# A minibinder against the type II secretion system protein GspE N-terminal domain-containing protein from Planctomycetota bacterium

Target sequence: MSEREFFGSVVVRKGYATSEEVMECLKVQRRARQLLNKKLPLGEIMVFQGILTSEQLREILEEMGVDEGEEGGRDSRWEDMILFGDMVLERGVVSSQQLLECIDEQWRRGGGGFLGDILKERGYLTEEQYREVLDLYEKSGTLTVVAFKDELRFRTDAVEEMQQEVEISSGVQFYSFPEKLRMGRYTITWYVRREGSFWGPFSAPFTLKGDTCIAPVVDGQGRGWVLYFGGERR

Starting binder sequence: PTNLELRSILYLLILIVRNAMEETDNPELKAQLKEIGQQFRDLNREAYAQRHNPDYDNKPVAEATDDVAEKLAQVLIKVQAE

Co-folded model of the target and the binder:
Amino acid sequence: MSEREFFGSVVVRKGYATSEEVMECLKVQRRARQLLNKKLPLGEIMVFQGILTSEQLREILEEMGVDEGEEGGRDSRWEDMILFGDMVLERGVVSSQQLLECIDEQWRRGGGGFLGDILKERGYLTEEQYREVLDLYEKSGTLTVVAFKDELRFRTDAVEEMQQEVEISSGVQFYSFPEKLRMGRYTITWYVRREGSFWGPFSAPFTLKGDTCIAPVVDGQGRGWVLYFGGERR
Amino acid sequence: PTNLELRSILYLLILIVRNAMEETDNPELKAQLKEIGQQFRDLNREAYAQRHNPDYDNKPVAEATDDVAEKLAQVLIKVQAE
């Protein structure tokens, strides 16, 4: 039996952040792992973001009786469950506050229990909603496409329903596919906007393995490249 | 983007730069990455200073971030081609 409150819940209870801001910081934590294979403490992210001062972080950790670095995200199971929670949130089935309540409950259980079961127990998911999200979650990988400045239109054969092109028209963005995808080798085809027109097509293979993060880019000589993040090049 | 979203993007870009500096032994690429990282940190500092100002327009910092990110993409191509 754990009596520890989730660090993010303490931050909200103290009025330092909204539930939405805590969920944004959890998203940053997950993306840092995808991009860099590094696990950043949640408190460090919140200090960098200006949600907490370093003194406030220290005071909260002391009050909670936890060591620096233990204030959120313990292992890959935690990150997987935050991904599940983010998928539920993005589908509009729960609010950020409802999700944070359930994350806190899972944390108090010492990481016991699946987040989806807690959401169901609280009545925030129906059985049908739970099964739908769980089915998507159990697919084997995720894909994030990073758009740098070049306005980007792309499609990929990783998703059969992606017969239409995705267009990213504003600056730097991280486009995450809403579904987990089968691992394997795929092709991305893209265009970049130059002077009011799209230039392309550019095409390159990529490998989807676990949480995959790529950036389709064009060099100064007009050649297309796929950049990989978060580990071994593929 | 909201001010928090912009600061989140800048933080992730700063981390990407630091990781790329660790991945290359090329001193010219390291120097370019160091300059790019400083530019992102300066932009983040401006966004951070305005984090509680509801009247602050984030667009100039976001556009400047996009310009620096284009430079980063070009350097990353060289780093990953090594």

All structures and binding outcomes described here came from computation, and none was measured.

## Helix 3 and its neighbours

Trial 1 made the binder mutation Q80Y. Judged against the parent (the best design so far), the variant's predicted hold on the target was neither firmer nor looser. Q80, near the end of helix 3, had rested against target L227 and hydrogen-bonded to the backbone of Y228. Tyrosine lost the bond and only grazed L227, so that bond seemed dispensable here.

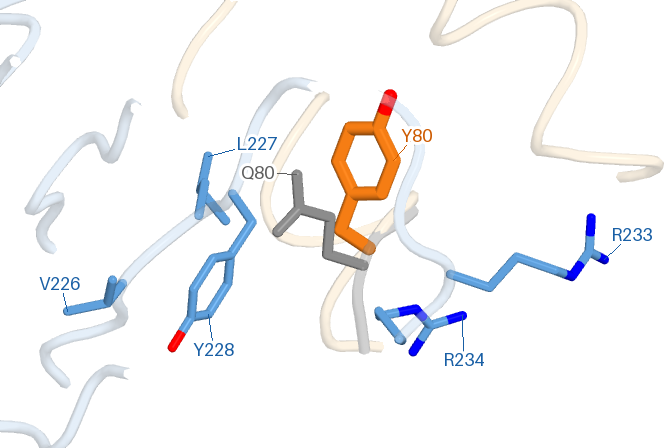
Binder Q80Y near target V226, L227, Y228 and R233, with the old side chain gray, the new one orange and target residues blue. Throughout, dashed lines are the polar contacts of just the one model drawn; the text follows the consensus of the predictions, so the two can differ.

Trial 2 tried D66E, and the prediction was no difference. Both acids, on helix 3, lay against target loop residues K149 and G171. With the longer glutamate, a hydrogen bond moved from the backbone of target V172 to that of G171, apparently an even trade.

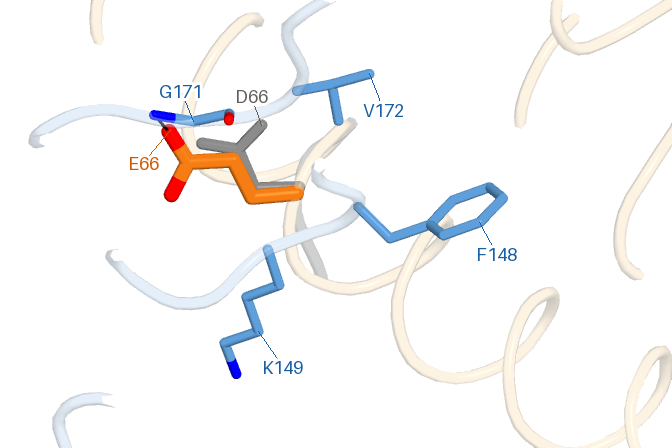
D66E beside target F148, K149, G171 and V172.

Trial 3 combined L15R, E23N and L76H, with a neutral predicted outlook for binding. On helix 1, R15 kept leucine's contact with target L36, reached L40 and formed a salt bridge with E44, while position 23 made no lasting contact either way. On helix 3, H76 stayed against target L227 and F229 but lost F148. Gains and losses may have cancelled.

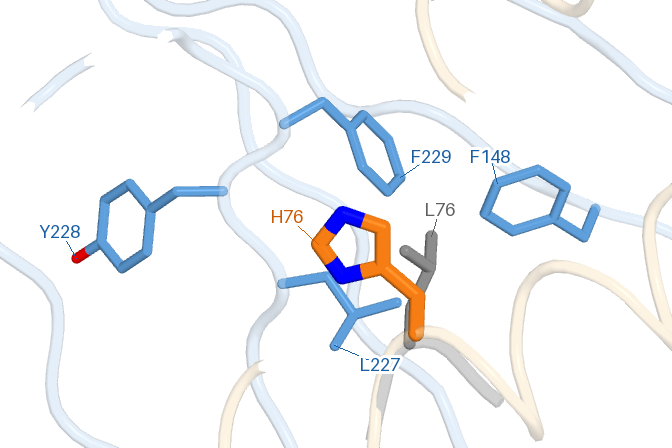
L76H among target F148, L227, Y228 and F229.

Trial 4 made D67E, and neither parent nor variant was predicted to be the better binder. Glutamate preserved the salt bridge to target K149 and also lay against that lysine, while binder D66 lost its own contact with it. The charge pair seemed to accommodate either length of acid.

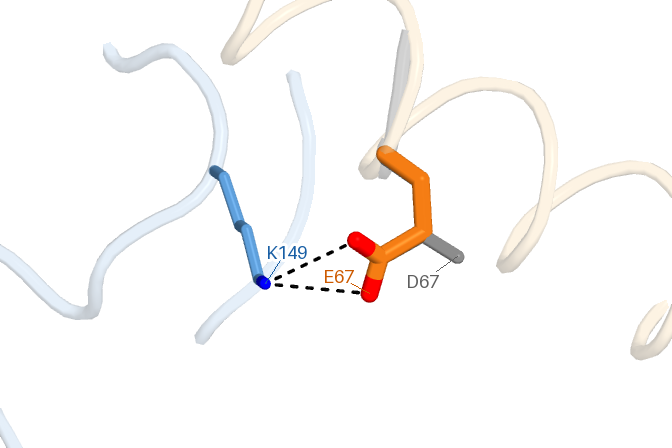
D67E beside target K149.

## Helix 1 and the edges of the interface

Trial 5 reversed a charge with E5R, leaving the modelled grip unchanged. E5 had only brushed target E24, and arginine found no lasting partner. Opposite charges can attract, but this helix 1 position was probably too peripheral to benefit.

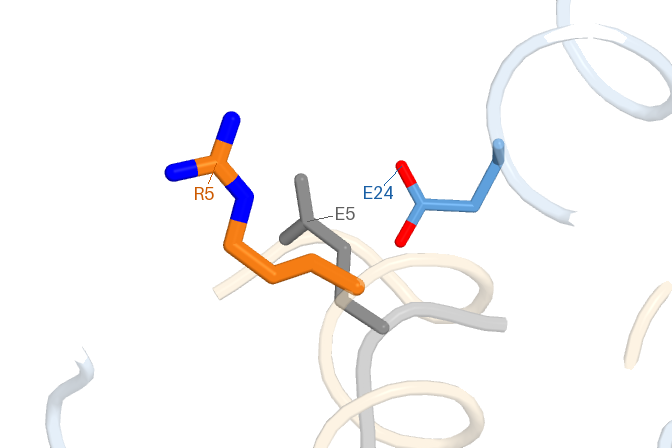
E5R near target E24.

Trial 6 brought together R7Q, L12M and Q80M, and the computed verdict was a tie. Q7 lost arginine's hydrogen bond to the backbone of target Q49. M12 gave up target R31, A32 and L35, keeping only F174. M80 traded the bond to target Y228 for contact along W225, V226 and L227. Either that compensated, or the lost helix 1 contacts had contributed little.

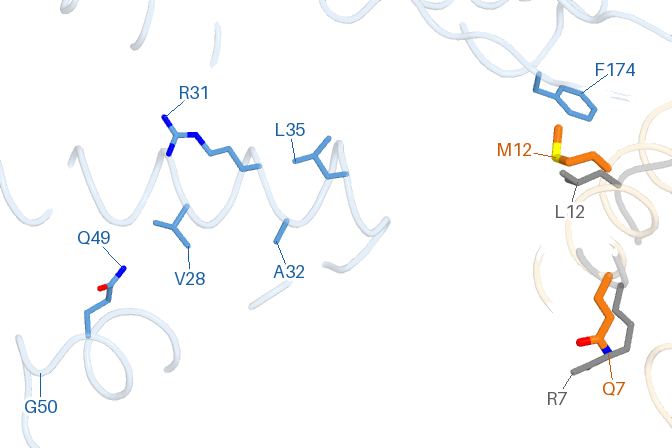
L12M and R7Q with target R31, A32, L35, Q49 and F174.

For Q74I, in trial 7, the binding forecast was neutral. This helix 3 glutamine had hydrogen-bonded to the backbone of target V218 and G220. Isoleucine, whose side chain cannot make such bonds, kept only the contact with target D219. Hydrogen bonds often gain little when water can replace them, which may explain the tolerance.

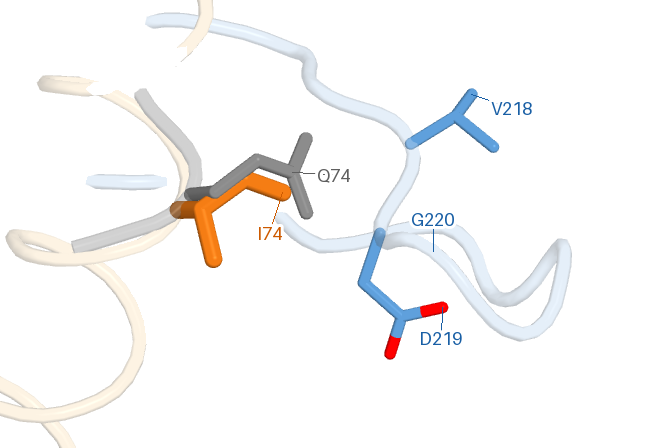
Q74I beside target V218, D219 and G220.

Trial 8 made N44K on helix 2, and neither design emerged as the stronger predicted binder. Lysine kept asparagine's contact with target F48 and added a hydrogen bond to its backbone. Holding a flexible side chain in place may have cost about as much as the bond returned.

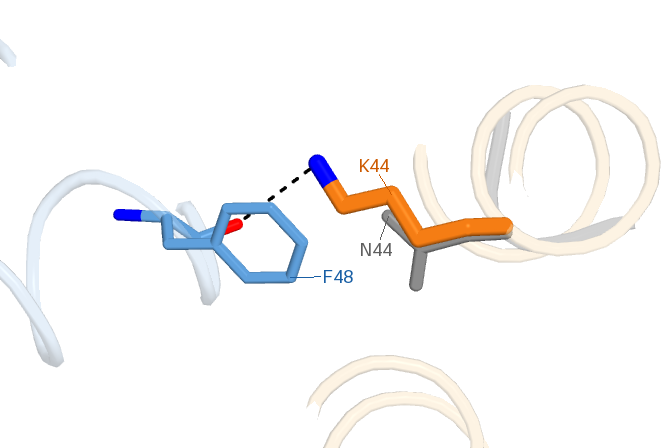
N44K against target F48.

## The target's K149 loop and the helix 1 face

Trial 9 removed a charge with D67N, and the expected hold was about as firm as the parent's. The salt bridge to target K149 disappeared, with nothing lasting in its place. Together with D67E, this suggested that the bridge was optional, perhaps because binder E70 also paired with that lysine.

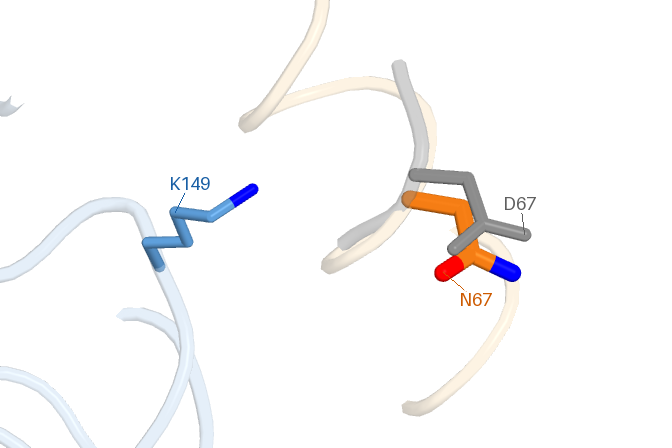
D67N near target K149.

Trial 10 combined L12F, E23D and A69S, with no difference predicted. F12 retained target L35 and F174 but lost R31 and A32. D23 remained away from the target, and S69, still small, kept alanine's contact with target F148. Leucine, methionine and phenylalanine at binder position 12 had now all reached target F174, suggesting that several hydrophobic shapes could serve.

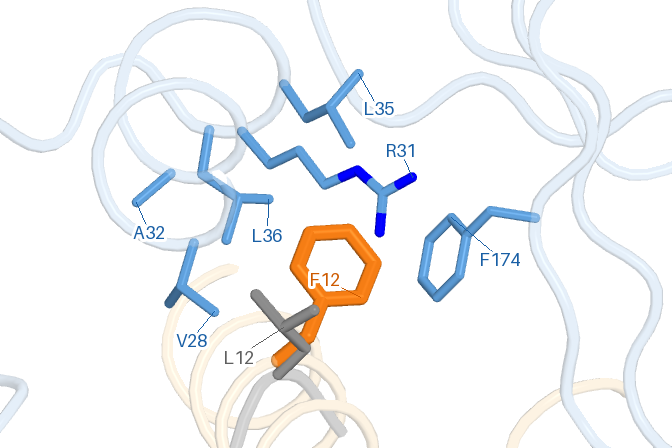
L12F among target R31, A32, L35 and F174.

Trial 11 made Y11F, D66V and E70D, and the computed outlook was again neutral. F11 met target V28, L40, I45 and F48 just as tyrosine had. V66 lay against target D150 and G171, without the bond to V172. The shorter D70 only skimmed target F148 and K149, and binder D67 lost its salt bridge too. Even both bridges to K149 could apparently go, at least in this combination.

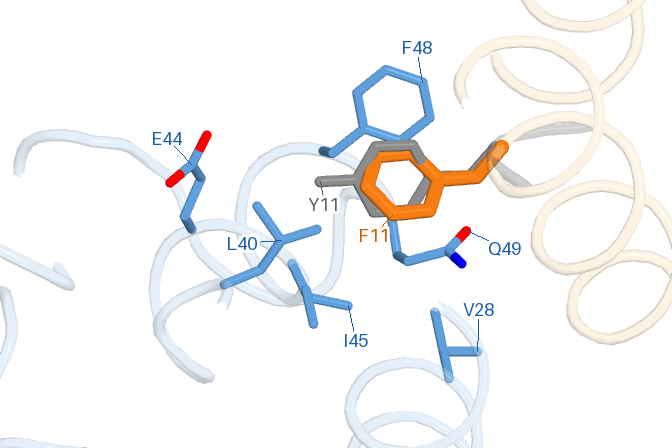
Y11F with target V28, L40, I45 and F48.

## Helix 3 against the target's F148 and strands

Trial 12 introduced R7Y, A73F and Q80V, and the parent was by far the better predicted binder. R7 and Q80 had bonded to the target's backbone, while A73 had sat against target F148. The variant could not be placed reliably, so its contacts were unknown. Other substitutions at 7 and 80 had been tolerated, making crowding by F73 a plausible but untested explanation.

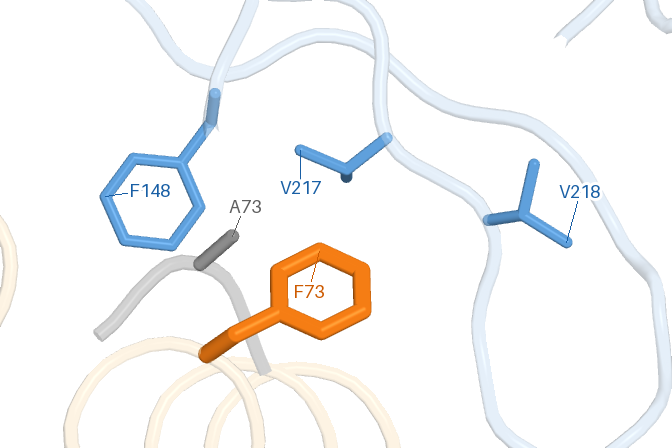
A73F near target F148, V217 and V218.

Trial 13 made L72H, L76Y and Q80W, and the predicted hold was looser than the parent's. Both leucines had touched target F148, and L76 and Q80 had shared target L227. No dependable bound arrangement emerged. Rings at 76 and 80 had been accepted separately as histidine and tyrosine, so the combined bulk, or the polarity of H72, may have been responsible.

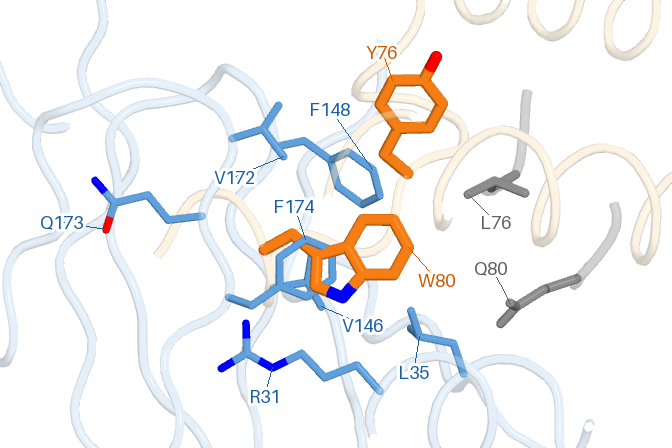
Q80W and L76Y, laid onto the parent's pose, with target R31, L35, F148, V172 and F174.

## Position 15 on helix 1

Trial 14 combined R7Q, L15N and A69P, and the prediction was much worse binding. The replaced residues had contacted target Q49, L36 and F148, respectively, but the variant's placement was too uncertain to interpret. R7Q had appeared in a neutral trial, as had serine at 69. Proline lacks the backbone NH that a helix relies on and may have distorted helix 3, although N15 could also have contributed.

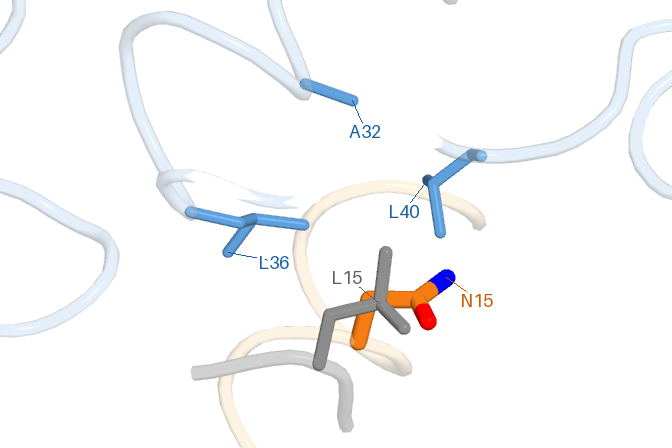
L15N near target A32, L36 and L40.

Trial 15 made L15V alone, and the predicted outlook for binding was positive. Valine touched target L36 just as leucine had, so the contacts did not explain the gain. The shorter hydrophobic side chain may simply have fitted more comfortably. This variant became the parent.

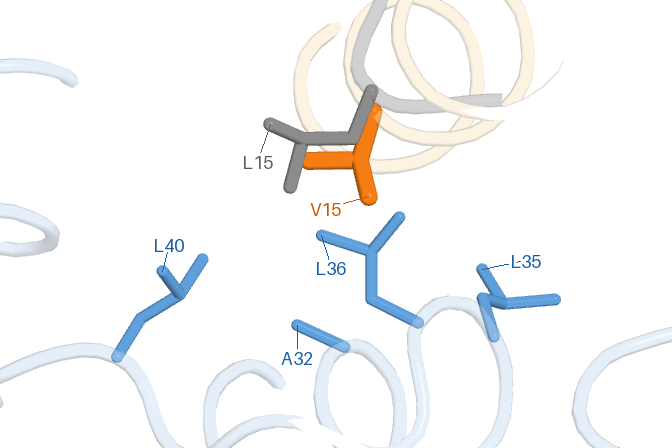
L15V with target A32, L35, L36 and L40.

## The end of helix 3 and the target's W225 strand

Trial 16 added L13F, E70M and I77D to the V15 parent, which remained much the better binder in the predictions. L13 had met target V172, E70 had met K149, and I77 had lain across V217, D219 and W225. The variant had no trustworthy pose. D77 would have put a negative charge on a largely hydrophobic patch beside target D219, a likely penalty, though the mutations were not separated.

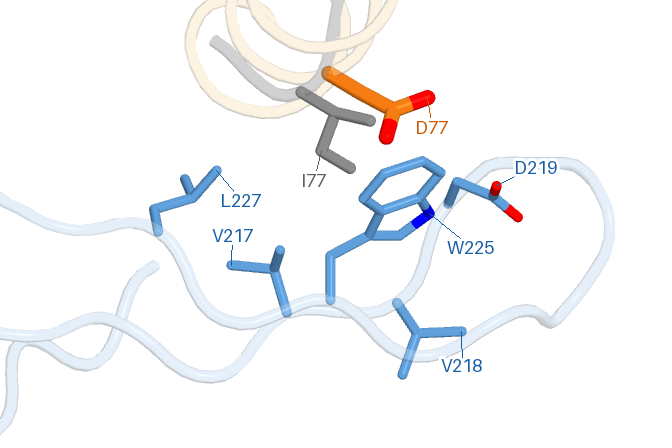
I77D, laid onto the parent's pose, with target V217, D219, W225 and L227.

Trial 17 made L4K, L76Q and A81V, and the modelled hold was far firmer than the parent's. K4 gave up leucine's contact with target E24. Q76 still lay against target L227 and F229 and added a hydrogen bond to the backbone of Y228, while V81 offered W225 a larger hydrophobic side chain than alanine.

Elsewhere, binder N19 bonded to the backbone of target F229, L72 reached F229 and I77 reached L227. Binder Y11 lost target L40 and I45, and L12 lost R31. The binder seemed to have settled more closely onto the target's strand, though no single mutation could take the credit. All three were carried forward.

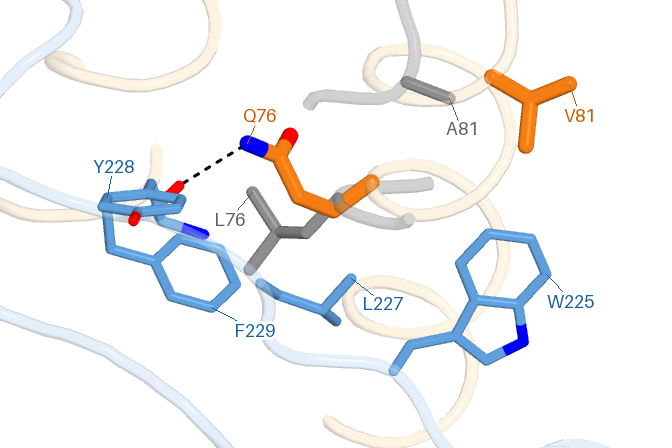
L76Q and A81V with target W225, L227, Y228 and F229, the old binder laid onto the new pose.

## What the target wants from a binder

The best design was that of trial 17, carrying L4K, L15V, L76Q and A81V. It was predicted to bind far better than the start, with a confidently modelled interface.

Final binder sequence: PTNKELRSILYLLIVIVRNAMEETDNPELKAQLKEIGQQFRDLNREAYAQRHNPDYDNKPVAEATDDVAEKLAQVQIKVQVE

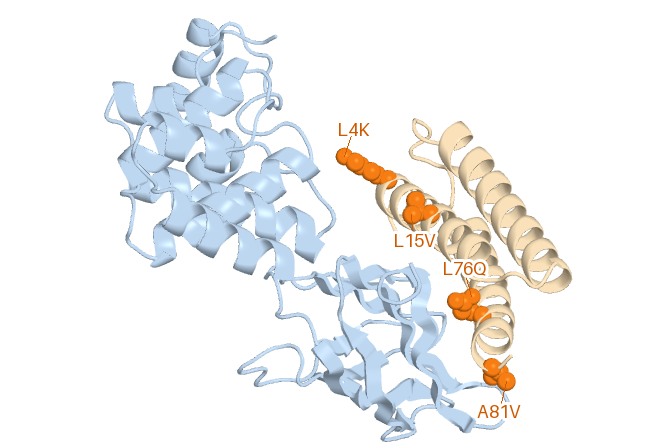
The final complex, with the target pale blue, the binder pale orange and side chains that differ from the start as orange spheres.

The predictions favored hydrophobic coverage from two helices. On binder helix 1, I9, L12, L13 and I16 covered target V172, F174 and F229. On helix 3, small A69 and A73 sat with L72 against target F148, while I77 and V81 met the strand around W225. Valine was preferred to leucine at binder position 15.

The favored design also used amide side chains, N19, Q76 and Q80, to hydrogen-bond with the backbone of target V226, Y228 and F229. By contrast, salt bridges to target K149 looked optional, and changes at binder positions 5, 44 and 74 made little predicted difference.

The predictions argued against combinations that put a large ring at binder position 73, several rings along 72, 76 and 80, proline within helix 3, or an acid at 77. Each of these came with other mutations, so they remained suspects rather than established causes.